# Helix packing and strand pairing on a DUF302 domain

A valine in one strand of the target offered a binder two things at once: a side chain to pack against and a backbone free to form hydrogen bonds. The target was a DUF302 domain-containing protein from Pseudomonadota, and the binder a 73-residue miniprotein. All structures and binding effects described here were predicted by computation, and none was measured.

Target sequence: MPDEKLKKLCDNATAAHARIQQEFITINPIVGVSQHMRQNGVPADAMTIECFGSDKRIILVLHDQAPDLISYQLTYKDKDPEKAFMRIPFSEMTADKLYELIKEYFA

Starting binder: SREELFARIAGLSVEELEEISARIAEALRRMRREAGGSSLSDHDDFTYYNAPREGAPKTIWEGFQREKARRAQ

Structure prediction before any mutation:
Amino acid sequence: MPDEKLKKLCDNATAAHARIQQEFITINPIVGVSQHMRQNGVPADAMTIECFGSDKRIILVLHDQAPDLISYQLTYKDKDPEKAFMRIPFSEMTADKLYELIKEYFA
Amino acid sequence: SREELFARIAGLSVEELEEISARIAEALRRMRREAGGSSLSDHDDFTYYNAPREGAPKTIWEGFQREKARRAQ
């Protein structure tokens, strides 16, 4: 179910966020969740991860027609997203994987 | 190929999967333009970064669901 996947991603992100905050003073992740694409006719949900003091952004997307995949980009706050996304099986975007992405991209 | 593998996981053709990505990117670009070109985060339904004091949501999902319910009224 689409909301089941978004909930799981949110829960994984909550765990990753808590772990980052415990381990790093300077990486304070800001996690955004949006379903606004649906209002524009795209059946997808987005999560963004940013940090204060950085221009970097992670975009993660769950599309209803590909629920077993997750798409993501390592990009920037003030930049249009690229057309190509990195993809992995949704089951692989765990709290540990999110933690590593945040640590590696924002460090 | 990895693209063919991902298409099989999704139950789609490679072309369909690429079209989905293009539609996502265009929608996100449009949202950024609607926010004046400054930040994609201006379209977030919910933002989480610190666990505030008592009464605040404990998880991103809880906070998102609370805000969704508030806005639906």

The binder's first helix lay against target L69, and its second ran from target R87 towards target H36. A long loop paired with the backbone of that valine, target V33, and of target V31, before the third helix covered target L6, C10 and T14. Each trial mutated the incumbent, the best design so far, and was compared with it. Residues belong to the binder unless marked as the target's.

## The loop and the second helix

In trial 1, F46Y/P52R, the modelled interface improved. P52 had made no lasting contact, whereas R52 packed against target Q21 and N28 and hydrogen-bonded to the backbone of target Q21 and F24. Arginine suits such a site, having a long stem and a tip that donates to carbonyls. Position 46 gave up its backbone bond and laid its ring across target G32, V33, S34, A46 and T48.

The strand pairing also slid by a residue: T47 and Y49 now paired with target V33 and V31, replacing positions 46 and 48. Either mutation could have driven this change of register, and both were carried forward.

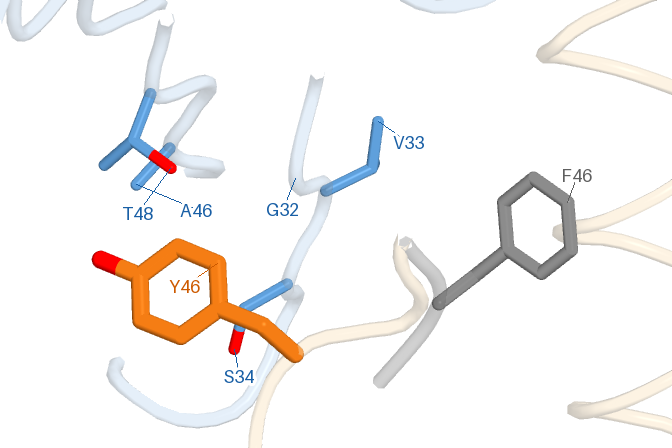
F46Y beside target G32, V33, S34, A46 and T48, with the old binder laid onto the new pose, the old side chain gray, the new one orange and target residues blue. Each close-up shows one of several predicted models, with close polar atoms joined by dashes; the text goes by what most predictions agree on, which may be fewer bonds.

Trial 2, L17W/R30H, scored far below the incumbent. W17 kept leucine's contacts with target L69 and R87 and added target A66, while H30 only grazed target N40, to which R30 had hydrogen-bonded. Histidine may have been too short, or the indole too bulky for a leucine's place.

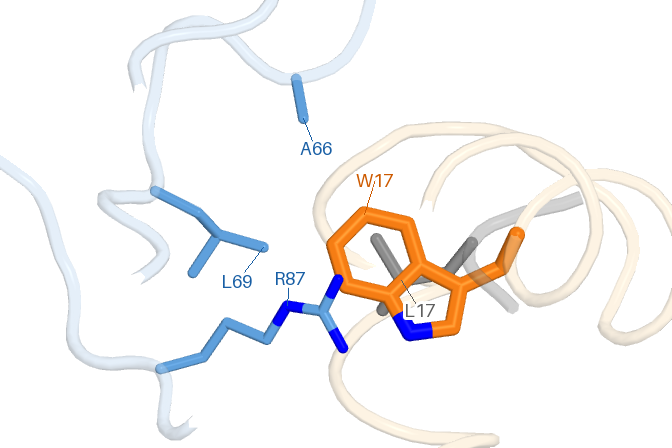
L17W with target A66, L69 and R87.

S21E/Y48H, in trial 3, was inferior by the score. E21 turned serine's hydrogen bond with target R87 into a salt bridge and also reached target S71 and F85. In the loop, Y48 had rested on target I30 and G32, but H48 moved to target H17 and paired with target V31, as in the starting register. That slip may have outweighed the added helix contacts.

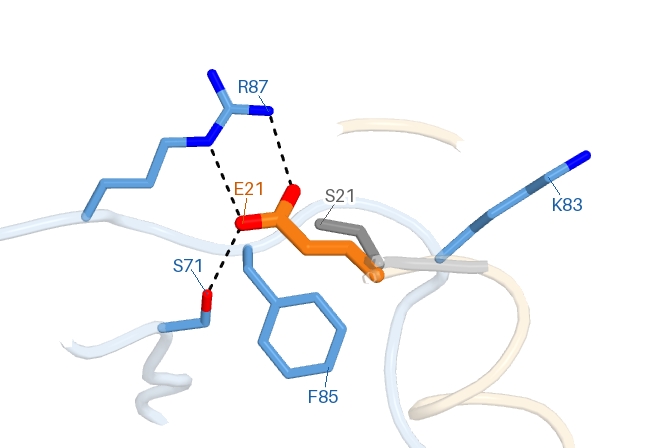
S21E among target S71, K83, F85 and R87.

## The helical face and the far end of the loop

With A10Y/N50M in trial 4, the modelled interface deteriorated sharply. N50 had hydrogen-bonded to target Q21, N28 and the backbone of target P29; methionine, lacking the amide, found no stable partner. Y10 reached target D68 and P89 but left target A66, and both I9 and L17 came off target L69. Either the lost polar anchor or a ring wedged against the target could explain the fall.

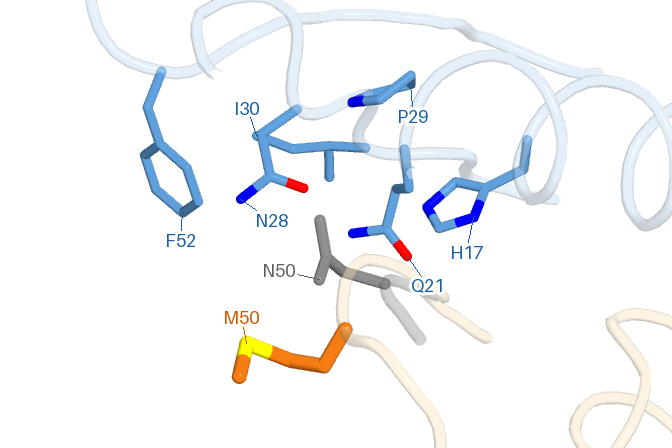
N50M near target H17, Q21, N28 and P29.

Trial 5 introduced L40I/R52Q and scored below the incumbent. Q52 retained none of arginine's hold around target Q21, and I40 merely brushed target R57, where leucine had packed. Y46 also left target G32 and V33, suggesting a disturbance that spread along the loop.

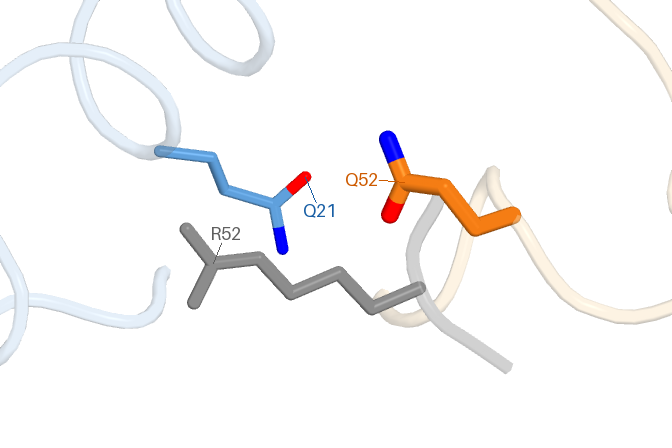
R52Q and target Q21, with the old binder laid onto the new pose.

In trial 6, A10V/M31L proved inferior by the score. V10 touched target A66 and L69 just as alanine had, and L31 added target M37 to methionine's contact with target H36. E34 lost its hydrogen bond to that histidine, but otherwise the contacts offered little explanation.

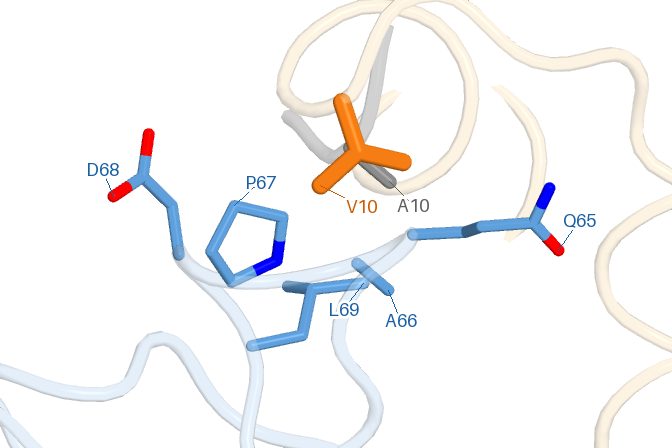
A10V beside target A66, D68 and L69.

The modelled interface deteriorated with A10M/A25K in trial 7. Where A25 had hardly reached the target, K25 packed against target P81 and F85 and bonded to the backbone of target E82 and K83. M10 added target D68, while L17 lost target R87. Larger residues at position 10 had now repeatedly accompanied a decline, so space there may have been tight, although none was tested alone.

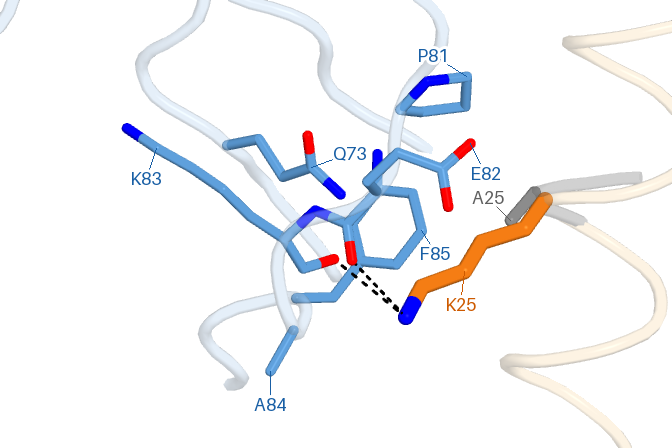
A25K with target P81, E82, K83 and F85.

## The aromatic residues along the strand

Trial 8, Y48L/Y49R, scored below the incumbent. L48 took over the backbone pairing with target V31 from position 49, and the backbone of R49 bonded to target H17 and Q21. Y46 again lost target G32 and V33. This resembled the starting arrangement, and the ring of Y49, which had lain against target H17, may have helped hold the newer register.

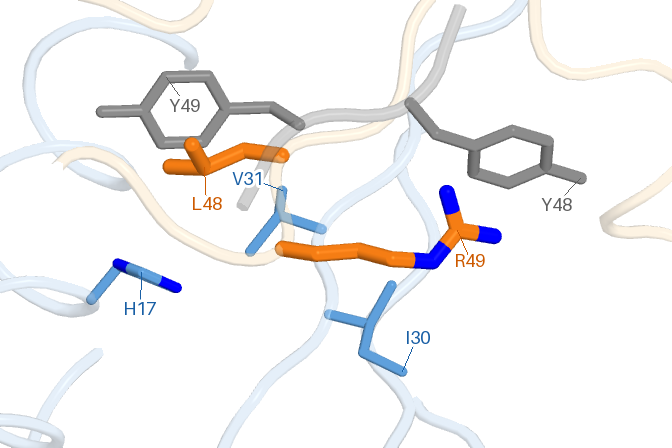
Y48L/Y49R with target H17, I30 and V31, the old binder laid onto the new pose.

Trial 9, Y46F/Y48H, scored above the incumbent. F46 covered the same patch as tyrosine, so that packing needed no hydroxyl. H48 stayed on target I30 while releasing target G32. Around them, D45 gained a hydrogen bond to the backbone of target Q35, T47 gained one to the backbone of target V33, and Y49 packed against target V31. A better-seated loop was the likely benefit. Y48H had accompanied a slipped register in trial 3, so its effect seemed to depend on context. This design became the incumbent, with R52 retained.

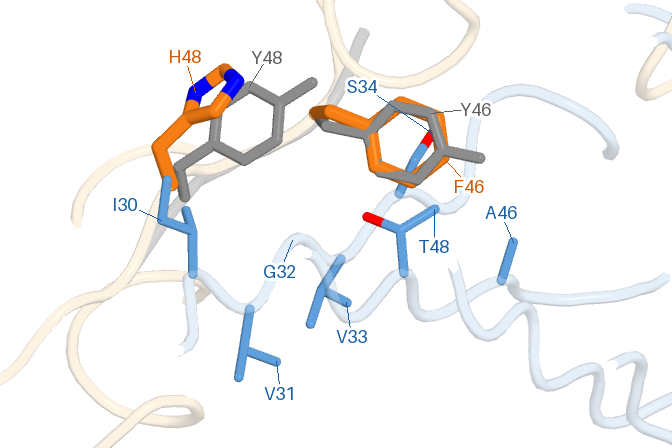
Y46F/Y48H against target I30 through S34, A46 and T48.

F46Y/N50Q, in trial 10, was far inferior by the score. Glutamine, only a methylene longer, lost asparagine's hydrogen bonds and just skimmed target H17 and Q21. Y46 left the ring's patch and paired with target V33 through its backbone. Since tyrosine had fitted that patch in trial 1, suspicion fell on N50Q, though Y46 alongside H48 had also fared poorly in trial 3.

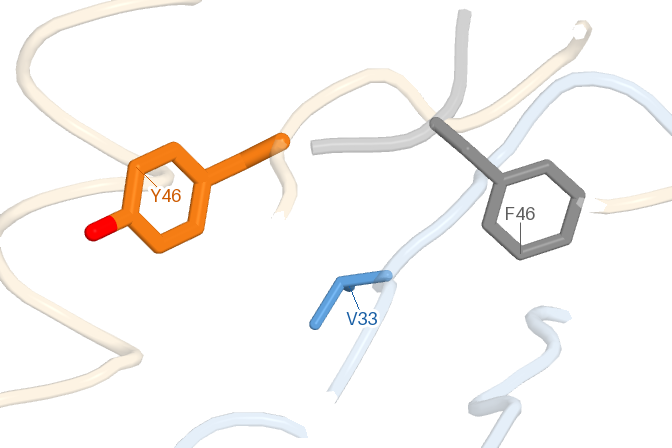
F46Y and target V33, with the old binder superposed on the new pose.

## The helical face and the site around target Q21

In trial 11, I24V/R52S, the modelled interface deteriorated. V24 kept target V61 and F85 and traded target H63 for target M37. S52 hydrogen-bonded to target Q21 but lacked arginine's contacts with target F24 and N28, plausibly because it was too short to span the site.

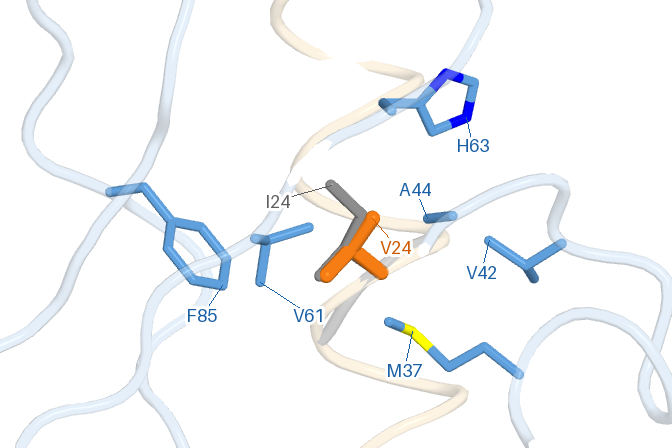
I24V among target M37, V61, H63 and F85.

Trial 12, A22G/A51E, scored about level with the incumbent, which stayed in place. Both alanines had been marginal to the interface. G22 made no persistent contact, while E51 packed against target H17 and Q21 and bonded to the histidine through its backbone. Small losses at R29, F46 and T47 may have offset those gains.

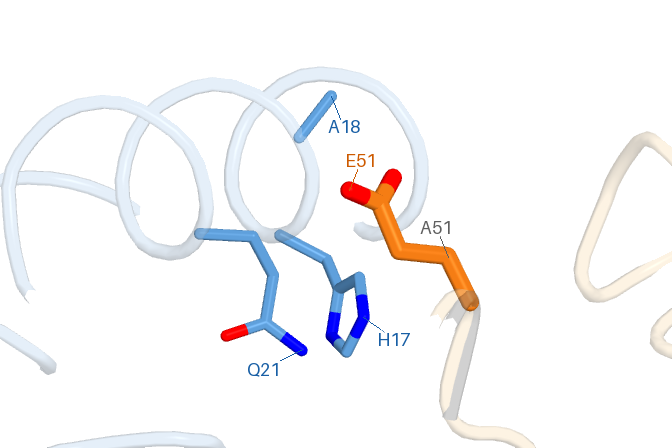
A51E beside target H17, A18 and Q21.

I24S/H48F left the modelled interface about as good in trial 13, and was not adopted. S24 kept target F85 but lost target V61 and H63, while F48 added target G32 to the contact with target I30. Either the mutations compensated for each other, or isoleucine's hydrophobic packing mattered less than it appeared to.

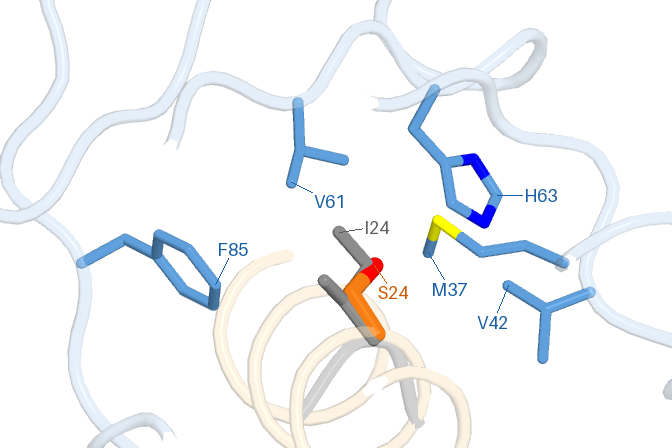
I24S with target V61, H63 and F85.

Trial 14 combined A10G/M31F and scored far below the incumbent. F31 stayed on target H36 and added target S34. G10 lost alanine's packing against target A66 and L69, and neighbouring I9 came away from target D68 and L69. Glycine removes a methyl and tends to loosen helices, which could account for this, although the new ring may have contributed.

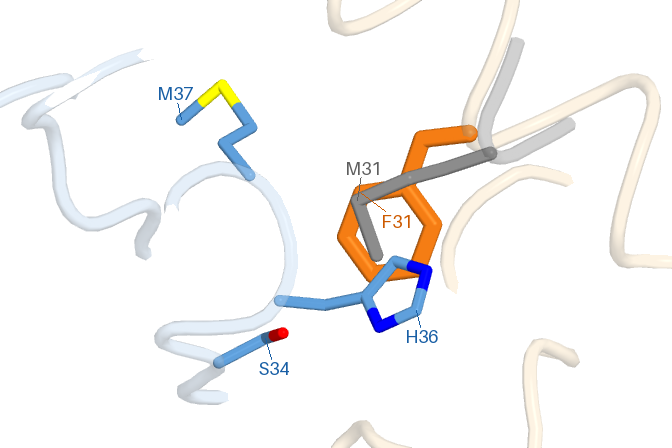
M31F beside target S34, H36 and M37.

## The loop and its flanking helices

T47F/R52H, in trial 15, was inferior by the score. F47 preserved the backbone pairing with target V33 but had no hydroxyl for threonine's additional bond. H52 held target Q21 without reaching target F24 or N28, and N50 lost its bond to target N28. Both mutations thus removed polar contacts, and either could have been costly.

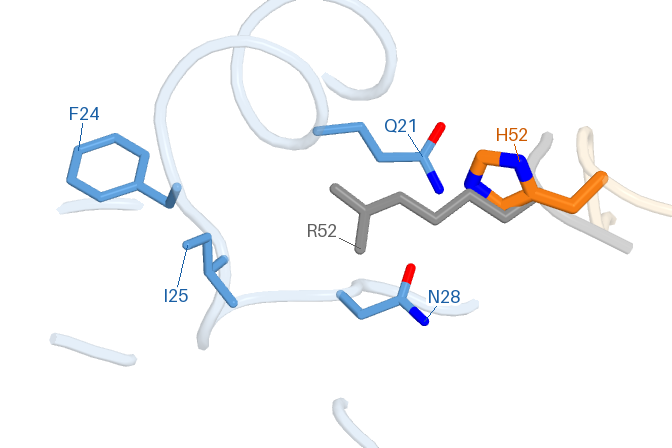
R52H with target Q21, F24, I25 and N28.

The modelled interface deteriorated in trial 16, E34L/I60A. Leucine could not replace glutamate's hydrogen bond to target H36. On the third helix, A60 kept the backbone bond to target T14 but gave up packing against target C10, A13, T14 and V31, probably leaving that largely nonpolar patch underfilled.

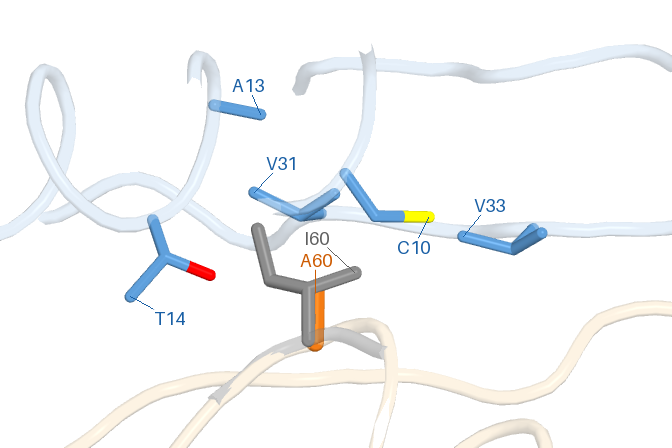
I60A against target C10, A13, T14 and V31.

Trial 17, I20K/R52L, was far inferior by the score. K20 still packed against target H63 and gained a hydrogen bond to target Q65. L52 reproduced arginine's packing on target Q21 and N28 but none of its hydrogen bonds, and F46, T47 and Y49 each shed contact with the target's strands. Packing alone seemed insufficient at position 52, and the new charge at position 20 may have added a penalty.

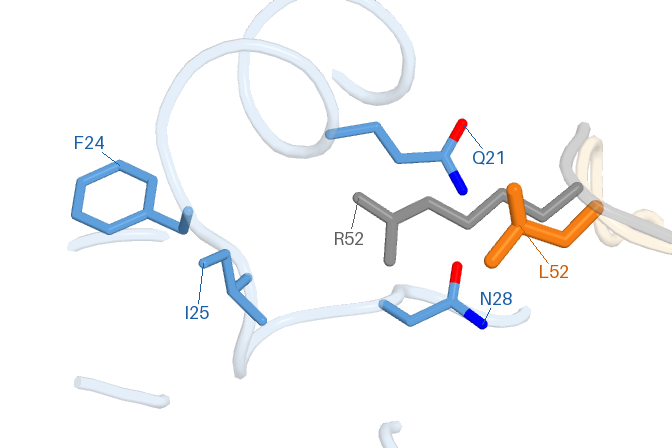
R52L near target Q21, F24, I25 and N28.

In trial 18, E18Y/R52L scored below the incumbent. E18 had scarcely met target R87, and tyrosine found no regular partner. L52 packed only against target Q21. With position 18 so peripheral, the lost arginine was the likelier cause, although A10 also left target L69.

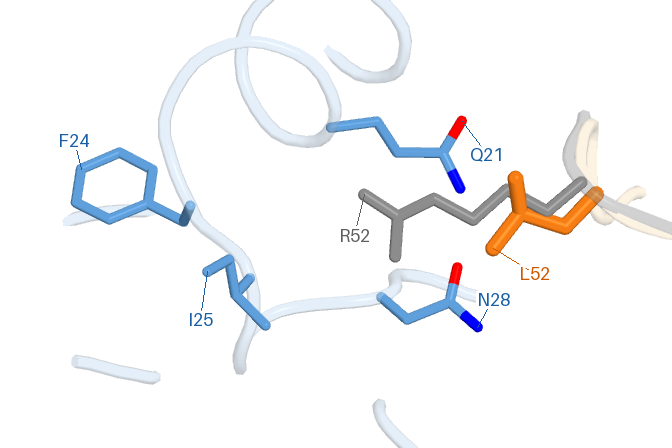
R52L in the E18Y/R52L design, with target Q21, F24, I25 and N28.

With D45G/F46I in trial 19, the modelled interface deteriorated. D45 had hydrogen-bonded to target S34 and the backbone of target Q35 and H36, and glycine kept none of this. I46 touched target G32 and S34 but not target V33, A46 or T48. A more flexible loop and a branched side chain in place of a flat ring may both have hurt.

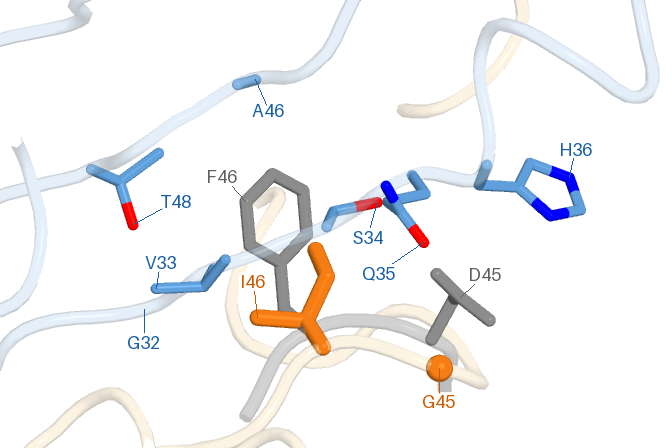
D45G/F46I with target G32 through H36, A46 and T48.

## The whole interface

The best design came from trial 9. It scored far above the start, and its interface was predicted with confidence. Because position 46 had returned to phenylalanine, its net mutations were Y48H/P52R.

Final binder: SREELFARIAGLSVEELEEISARIAEALRRMRREAGGSSLSDHDDFTHYNARREGAPKTIWEGFQREKARRAQ

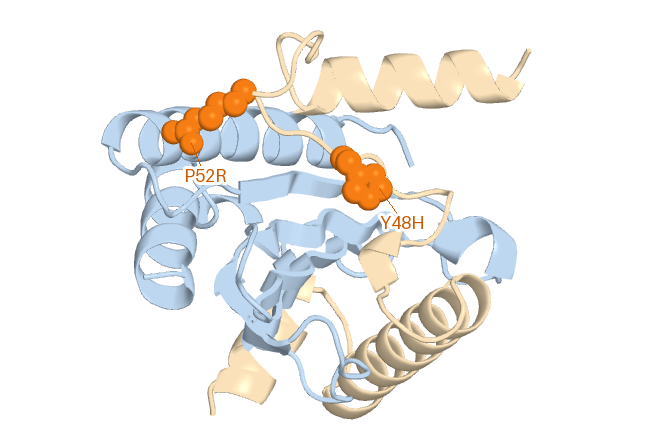
The final complex, with the target pale blue, the binder pale orange and the side chains that differ from the start as orange spheres.

Mutations always came in pairs, so preferences at single positions remained inferences. Above all, the predictions favored a loop that paired T47 and Y49 with target V33 and V31 and laid an aromatic ring at position 46 across the neighbouring strands. They favored polar anchors on either side: aspartate at 45, asparagine at 50 and arginine at 52, the last combining packing with hydrogen bonds to the target's backbone. Position 48 accepted histidine, tyrosine or phenylalanine, depending on context.

On the helices, the favored design kept alanine at 10 and leucine at 17 against target L69, long polar side chains at 30 and 34 for target N40 and H36, and isoleucine at 60 on the patch around target A13. W61 and F64 added aromatic packing but were never varied.

The predictions disfavored designs that replaced the loop's anchors, changed the size of residue 10 or trimmed residue 60. Extra helix contacts were no guarantee of better predicted binding, particularly when the loop slipped out of register.